Side-chain swaps in a minibinder against a STAS/SEC14 domain protein

The target is a STAS/SEC14 domain-containing protein from Reyranella sp., possibly a single domain of a longer chain.

Target sequence: MPLHWTVDSKERLVITIADGDITRDEAESYIAAVNGAGTHTYRKLFDGSRGDTRMTSEDMLALGVQIRKWQAAGGSNPGPIAVVVPPDKAELLSRVLGILATADRPMRVFSESEPARRWIDSLPK

Starting binder, 73 residues: MSEEEREAEELARLLFQAFFILILAFGDLSPDSFRKALKRFFDSEEVKEIRKEMKRDGYSDDFFDEFVEFFAE

Backbone model:
Amino acid sequence: MPLHWTVDSKERLVITIADGDITRDEAESYIAAVNGAGTHTYRKLFDGSRGDTRMTSEDMLALGVQIRKWQAAGGSNPGPIAVVVPPDKAELLSRVLGILATADRPMRVFSESEPARRWIDSLPK
Amino acid sequence: MSEEEREAEELARLLFQAFFILILAFGDLSPDSFRKALKRFFDSEEVKEIRKEMKRDGYSDDFFDEFVEFFAE
Repeated sequence: MPLHWTVDSKERLVITIADGDITRDEAESYIAAVNGAGTHTYRKLFDGSRGDTRMTSEDMLALGVQIRKWQAAGGSNPGPIAVVVPPDKAELLSRVLGILATADRPMRVFSESEPARRWIDSLPK
Repeated sequence: MSEEEREAEELARLLFQAFFILILAFGDLSPDSFRKALKRFFDSEEVKEIRKEMKRDGYSDDFFDEFVEFFAE
């Protein structure tokens, strides 16, 4: 299962792991599930360090349609997110993704999962 | 394949991977917040430079404009 995730409601934490080739169907199912889980304000750890995809540009547009479809439930500030990227690509991925860190949603990019988990654990539930 | 073509292919794959991560990691945002994140990503000088290099070496980036326009409305 290349894309799987867990929810810890006691710690208010969502952990997602992308490991292997992520298909369009898996990505669509994940987007629907995470938007419907009631975890919008939870702390999140997205570990994509071993994930990749063969999705086409058309597949990515289809995911955009799903995102718009599921975004009806607004009103809550999103919880902070730690993103783990492949270490061999971390320099460039950190630069292009790091611009997304804002005061509205704290975010950090990491090349290893352990420091990412420590940072997330240090933040308010 | 030339070294320049190899470098451009690597940059194109990297940008697509960053965008894939953005979609999955930020797909839980509200529509307005997601649109702002997309705008911030594509307005950054880093992404603009990568796209310029992709286009110089023959890789299309039309898809990214289509995606942004899809969320602009």

The site is a largely hydrophobic surface formed by target helices carrying M60, I67, L92 and V96, and by strands carrying F46 and I81. Charged target residues such as K44, R68 and R105 border it. The binder has four helices and lays its first along this surface.

All structures and binding effects described here are computed, not measured. Each trial applies swaps to the working design, the best binder so far.

Trial 1. The swaps F16->H, A18->V, I23->F and F71->P greatly reduce predicted binding. In helix 1, binder H16 hydrogen-bonds to target S57 but gives up the phenylalanine's contact with M55 and T56. Binder V18 shifts from target L97 to L93, and F23 adds target G64. In helix 4, proline only grazes target R68, where binder F71 also covered G64 and I67. Lost packing and proline's poor fit in helices are plausible causes. The starting binder remains the working design.

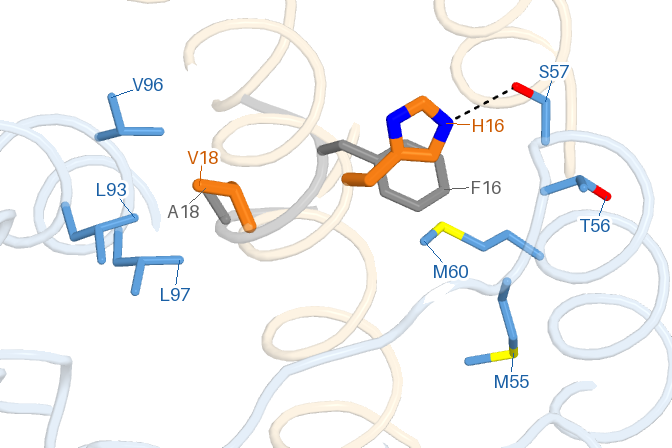
F16->H and A18->V near target M55, S57, M60, L93 and L97, with old side chains gray, new ones orange and target residues blue. Each close-up shows one of several predicted models, with close polar atoms joined by dashes; the text counts only contacts that most of the models share.

Trial 2. With I23->M, D28->N, F41->Y and F70->E, predicted affinity falls steeply, and no reliable complex is modelled. Asparagine removes the charge that paired binder D28 with target K44 and R105. Glutamate puts a charge where binder F70 lay against target G64, V65 and R68. Binder I23 and F41 also had nonpolar partners, so any of the swaps could be responsible. None is kept.

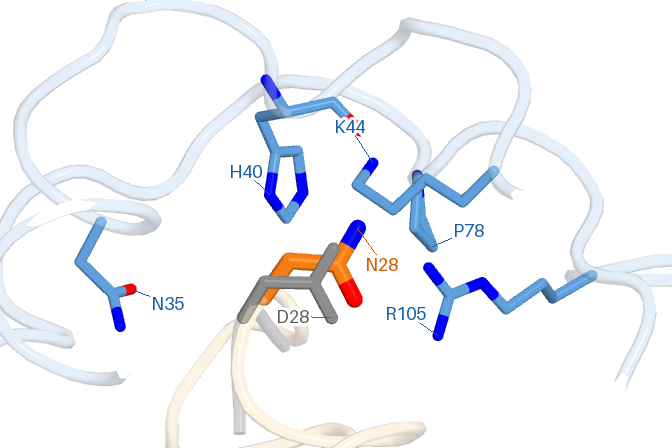
D28->N laid onto the earlier design's pose, near target H40, K44 and R105.

Trial 3. Together, L14->F, D28->F, L29->A and F67->Y are expected to reduce affinity. In the loop after helix 1, binder F28 touches target V34 and K44 but cannot form the aspartate's salt bridges, and A29 no longer reaches target R105. Binder F14 adds target V96, and Y67 hydrogen-bonds to the target backbone at M60 and G64. These gains apparently fail to offset the loop's losses, and the variant is dropped.

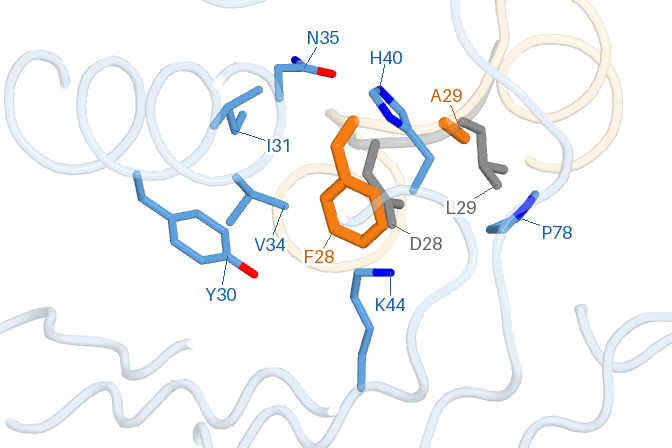
D28->F and L29->A near target V34, K44 and P78.

Trial 4. Swapping L29->Y and F71->L reduces predicted binding. Binder Y29 still meets target P78 and R105, but its backbone hydrogen bond to target Q71 is gone. Binder L71 retains only target R68, losing G64 and I67. A displaced loop or the missing ring in helix 4 could account for the drop. The working design stands.

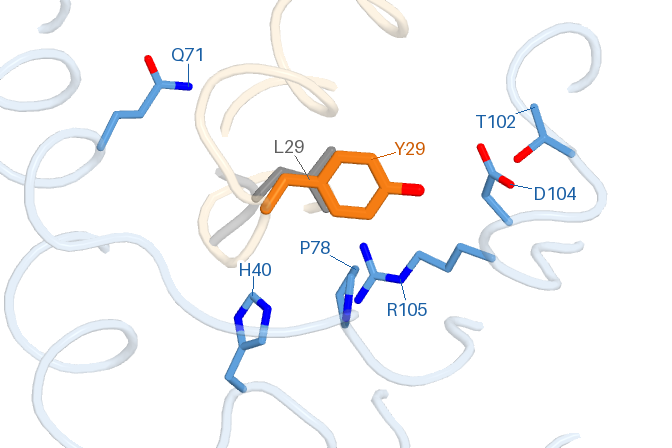
L29->Y near target Q71, P78 and R105.

Trial 5. For I23->F with F41->Y, predicted affinity falls sharply and the binder cannot be placed with confidence. Binder I23 sat among target M60, L63 and I67, where a ring may be too bulky. Tyrosine adds a hydroxyl where binder F41, in helix 2, met the nonpolar target V96. Each swap also appeared in an earlier large drop, so both are suspect, and both are discarded.

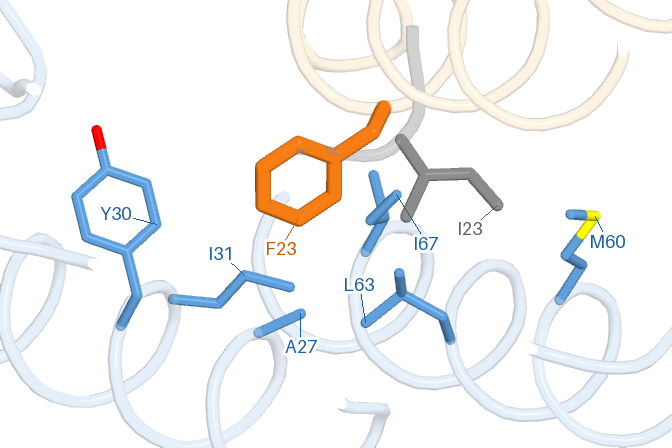
I23->F near target M60, L63 and I67.

Trial 6. F26->V and F67->L leave predicted binding essentially unchanged. At the end of helix 1, binder V26 keeps target M107 but loses I81 and L100. Binder L67 keeps only target L61. Meanwhile binder Q17 gains contact with target D52 and K89, which may compensate. Both rings seem dispensable here, but with no gain the working design stays.

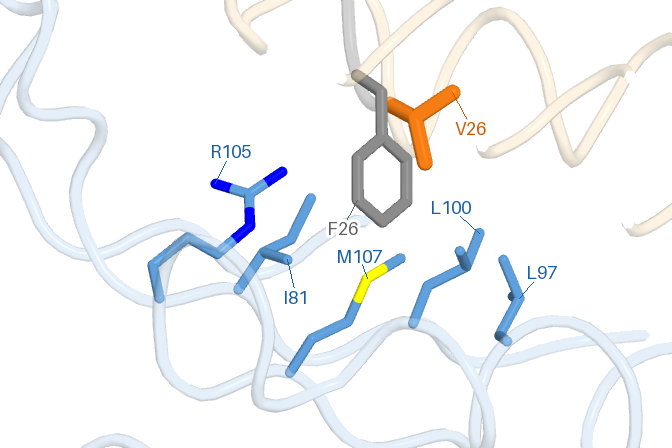
F26->V near target I81, L100 and M107.

Trial 7. After F20->L and G27->H, predicted affinity is about the same. In helix 1, binder L20 holds target T53 and M60 but falls short of I22 and M55. Histidine gives loop position 27 a side chain, which rests against target I31 and I67 and hydrogen-bonds to N35. A loss and a gain may be cancelling. Neither swap is carried forward.

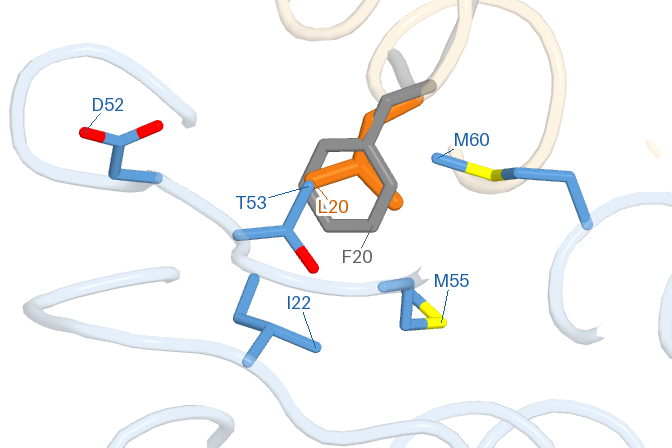
F20->L near target I22, T53, M55 and M60.

Trial 8. With E66->R and F71->Y, both in helix 4, predicted binding is improved. Binder E66 only brushed target L61, whereas arginine lies against it and forms a salt bridge with target E58. Binder Y71 trades contact with target G64 and I67 for hydrogen bonds to R68 and Q71. Better charge matching, the new hydroxyl or both may be at work. This variant becomes the working design.

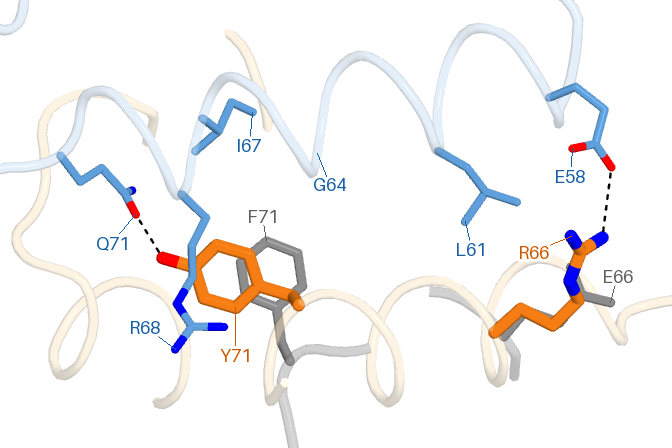
F71->Y and E66->R near target E58, L61, R68 and Q71.

Trial 9. R40->E and A72->L lower predicted affinity. From helix 2, binder R40 reached target T102 and A103 and hydrogen-bonded to the backbone of T102. Glutamate is shorter, cannot donate that bond, and only skims the area. Binder L72 finds no lasting partner. The lost arginine is the likelier cause, and both swaps are dropped.

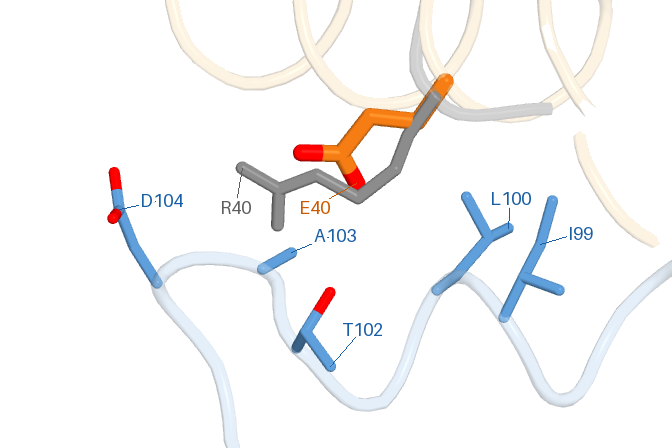
R40->E near target I99, L100, T102 and A103.

Trial 10. The combination A25->R, R35->L, E46->Y and E73->D is expected to reduce affinity severely, and yields no trustworthy pose. Binder A25 sat against target F46, where a long, charged arginine probably has no room. In helix 3, tyrosine cannot replace the salt bridge from binder E46 to target R95. Removing binder R35 could ease repulsion from target R68, and D73 merely shortens the terminal side chain. Nothing is retained.

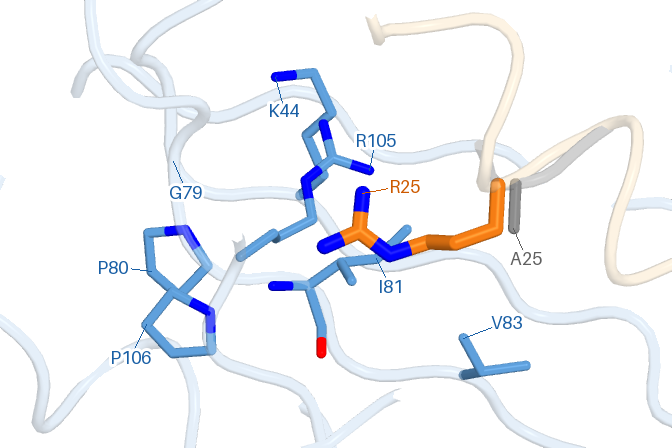
A25->R laid onto the earlier design's pose, near target K44, I81, V83 and R105.

Trial 11. L14->E, F20->I, A37->P and R40->L bring a large fall in predicted affinity, again without a dependable model of the complex. Glutamate puts a charge beside target L92, and isoleucine removes the ring that spanned target I22, T53, M55 and M60. Proline may break binder helix 2, while leucine cannot make the hydrogen bond of binder R40. These effects cannot be separated, and the working design is unaltered.

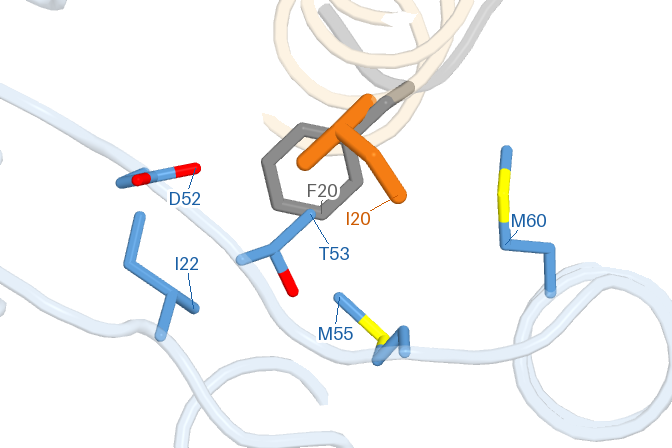
F20->I near target I22, T53, M55 and M60.

Trial 12. Predicted binding under L14->F, K36->I, I50->L and F70->L is much as before. Binder F14 extends from target K89 and L92 to L93 and V96, suggesting room for a ring. However, binder L50 loses target L92, and I36 makes no stable contact. Binder L70 still lies against target V65 and adds G64 and R68. The changes seem to balance, and none is adopted.

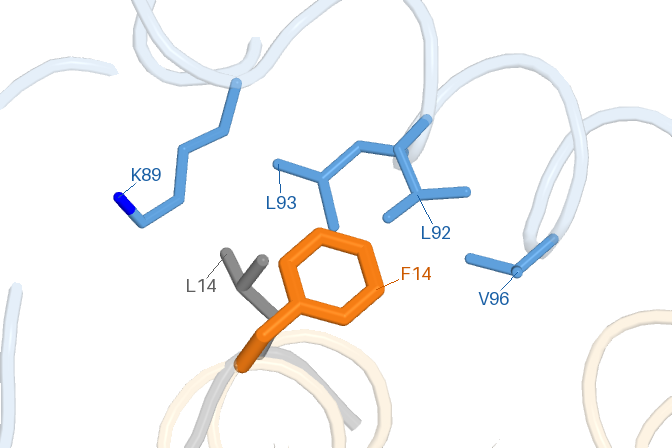
L14->F near target K89, L92, L93 and V96.

Trial 13. With R40->S and F67->L, predicted binding is reduced. Serine is too short to reach target T102 and A103 as arginine did. Binder L67 keeps target L61 but loses M60 and G64. Since F67->L was tolerated in trial 6, suspicion falls mainly on position 40. The variant is set aside.

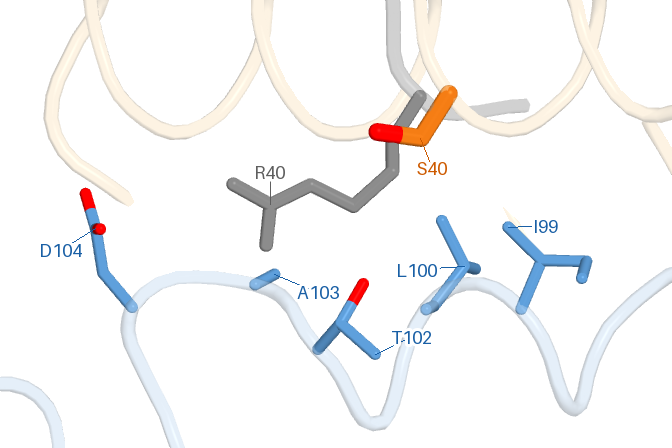
R40->S near target I99, L100, T102 and A103.

Trial 14. Q17->S and R40->K are expected to reduce affinity. In helix 1, binder S17 loses the glutamine's hydrogen bond to target K89. Binder K40 keeps the positive charge but bonds to the backbone of target I99 instead of T102. Charge alone may not substitute for arginine's reach and broad head group, though the serine could also explain the result. Neither swap is kept.

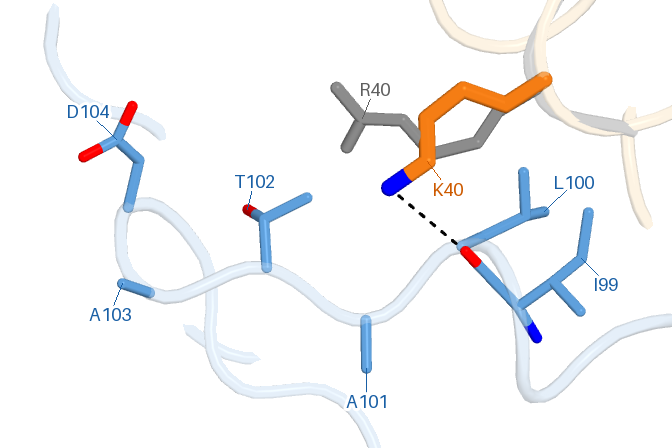
R40->K near target I99, T102 and A103.

Trial 15. When F16->M, I23->V, G27->H and F67->L are combined, predicted affinity rises. Binder H27 lies against target I31 and I67, which glycine had no side chain to reach. Binder V23 withdraws from target L63 and I67, perhaps making room for it. Binder M16 exchanges target S57 for T53, and M16, V23 and L67 all touch target M60. Several contacts disappear, so the gain is only partly explained. All four swaps enter the working design.

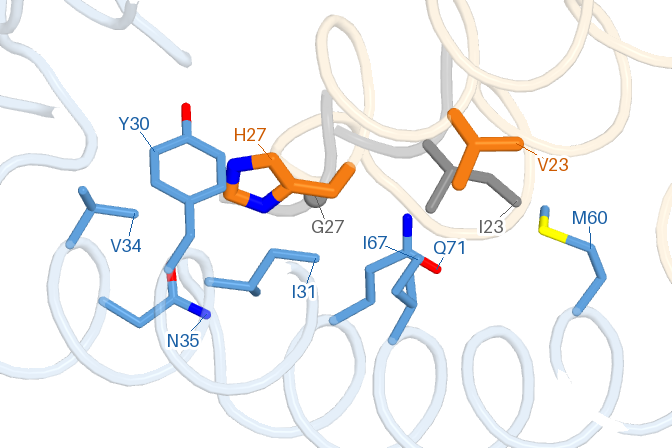
G27->H and I23->V near target I31, M60, I67 and Q71.

Trial 16. The pair L14->W and A37->I is expected to enhance affinity. Binder L14 touched only target K89, whereas tryptophan spreads over D88, K89 and L92 and hydrogen-bonds to D88. Its broad ring and NH donor seem suited to this partly polar edge. In helix 2, binder A37 scarcely reached target L100, while isoleucine meets target M107. Either may contribute, and both are carried forward.

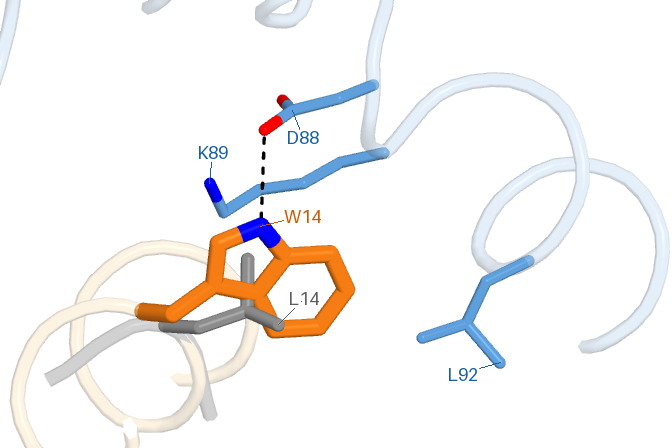
L14->W near target D88, K89 and L92.

Trial 17. With L24->K, F34->L, I37->V and F63->V, predicted binding is greatly reduced, and the pose becomes uncertain. Binder L24 rested against target F46, so lysine would probably bury a charge. The other swaps shrink side chains that met target I67, M107, and T56 with S57, respectively, and may also loosen the binder's core. All are discarded.

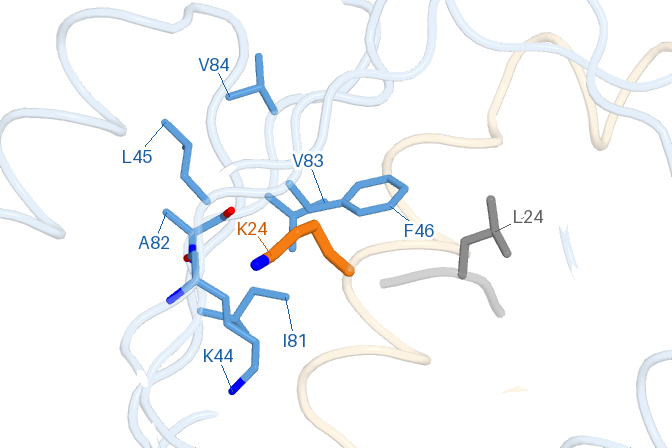
L24->K laid onto the earlier design's pose, near target K44, F46, I81 and V83.

The best design is the one from trial 16, carrying L14->W, F16->M, I23->V, G27->H, A37->I, E66->R, F67->L and F71->Y. Its predicted binding is far better than at the start, and its interface is modelled with confidence.

Final binder: MSEEEREAEELARWLMQAFFILVLAFHDLSPDSFRKILKRFFDSEEVKEIRKEMKRDGYSDDFFDRLVEFYAE

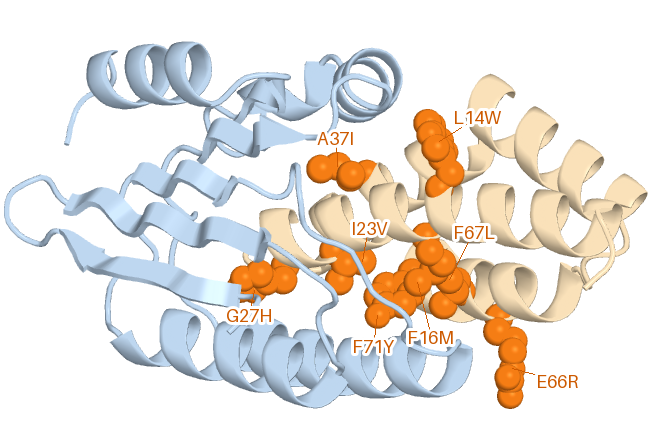
The whole final complex, with the target pale blue, the binder pale orange and side chains that differ from the start as orange spheres.

The predictions favor a nonpolar center with polar contacts around it, though every swap was tested alongside others. Binder M16, F20, V23 and L67 gather around target M60, while binder L24 and A25 cover target F46. Binder I37 and F41 supply hydrophobic side chains for target M107 and V96. Smaller hydrophobic residues appear tolerable at binder positions 26 and 67.

At the edges, the models favor rings that can also hydrogen-bond, as in binder W14, H27 and Y71. They retain binder D28 against target K44 and R105, L29 with its backbone bond to target Q71, Q17 against target K89, and E46 against target R95. Arginine is preferred at binder position 40, where every variant replacing it has lower predicted affinity. Binder R66 is also retained, although it ends up bonding to target S57 rather than E58.

The predictions argue against charges at binder positions 24 and 25, bulkier residues at 23, tyrosine at 41, loss of the acid at 28, and proline within the helices.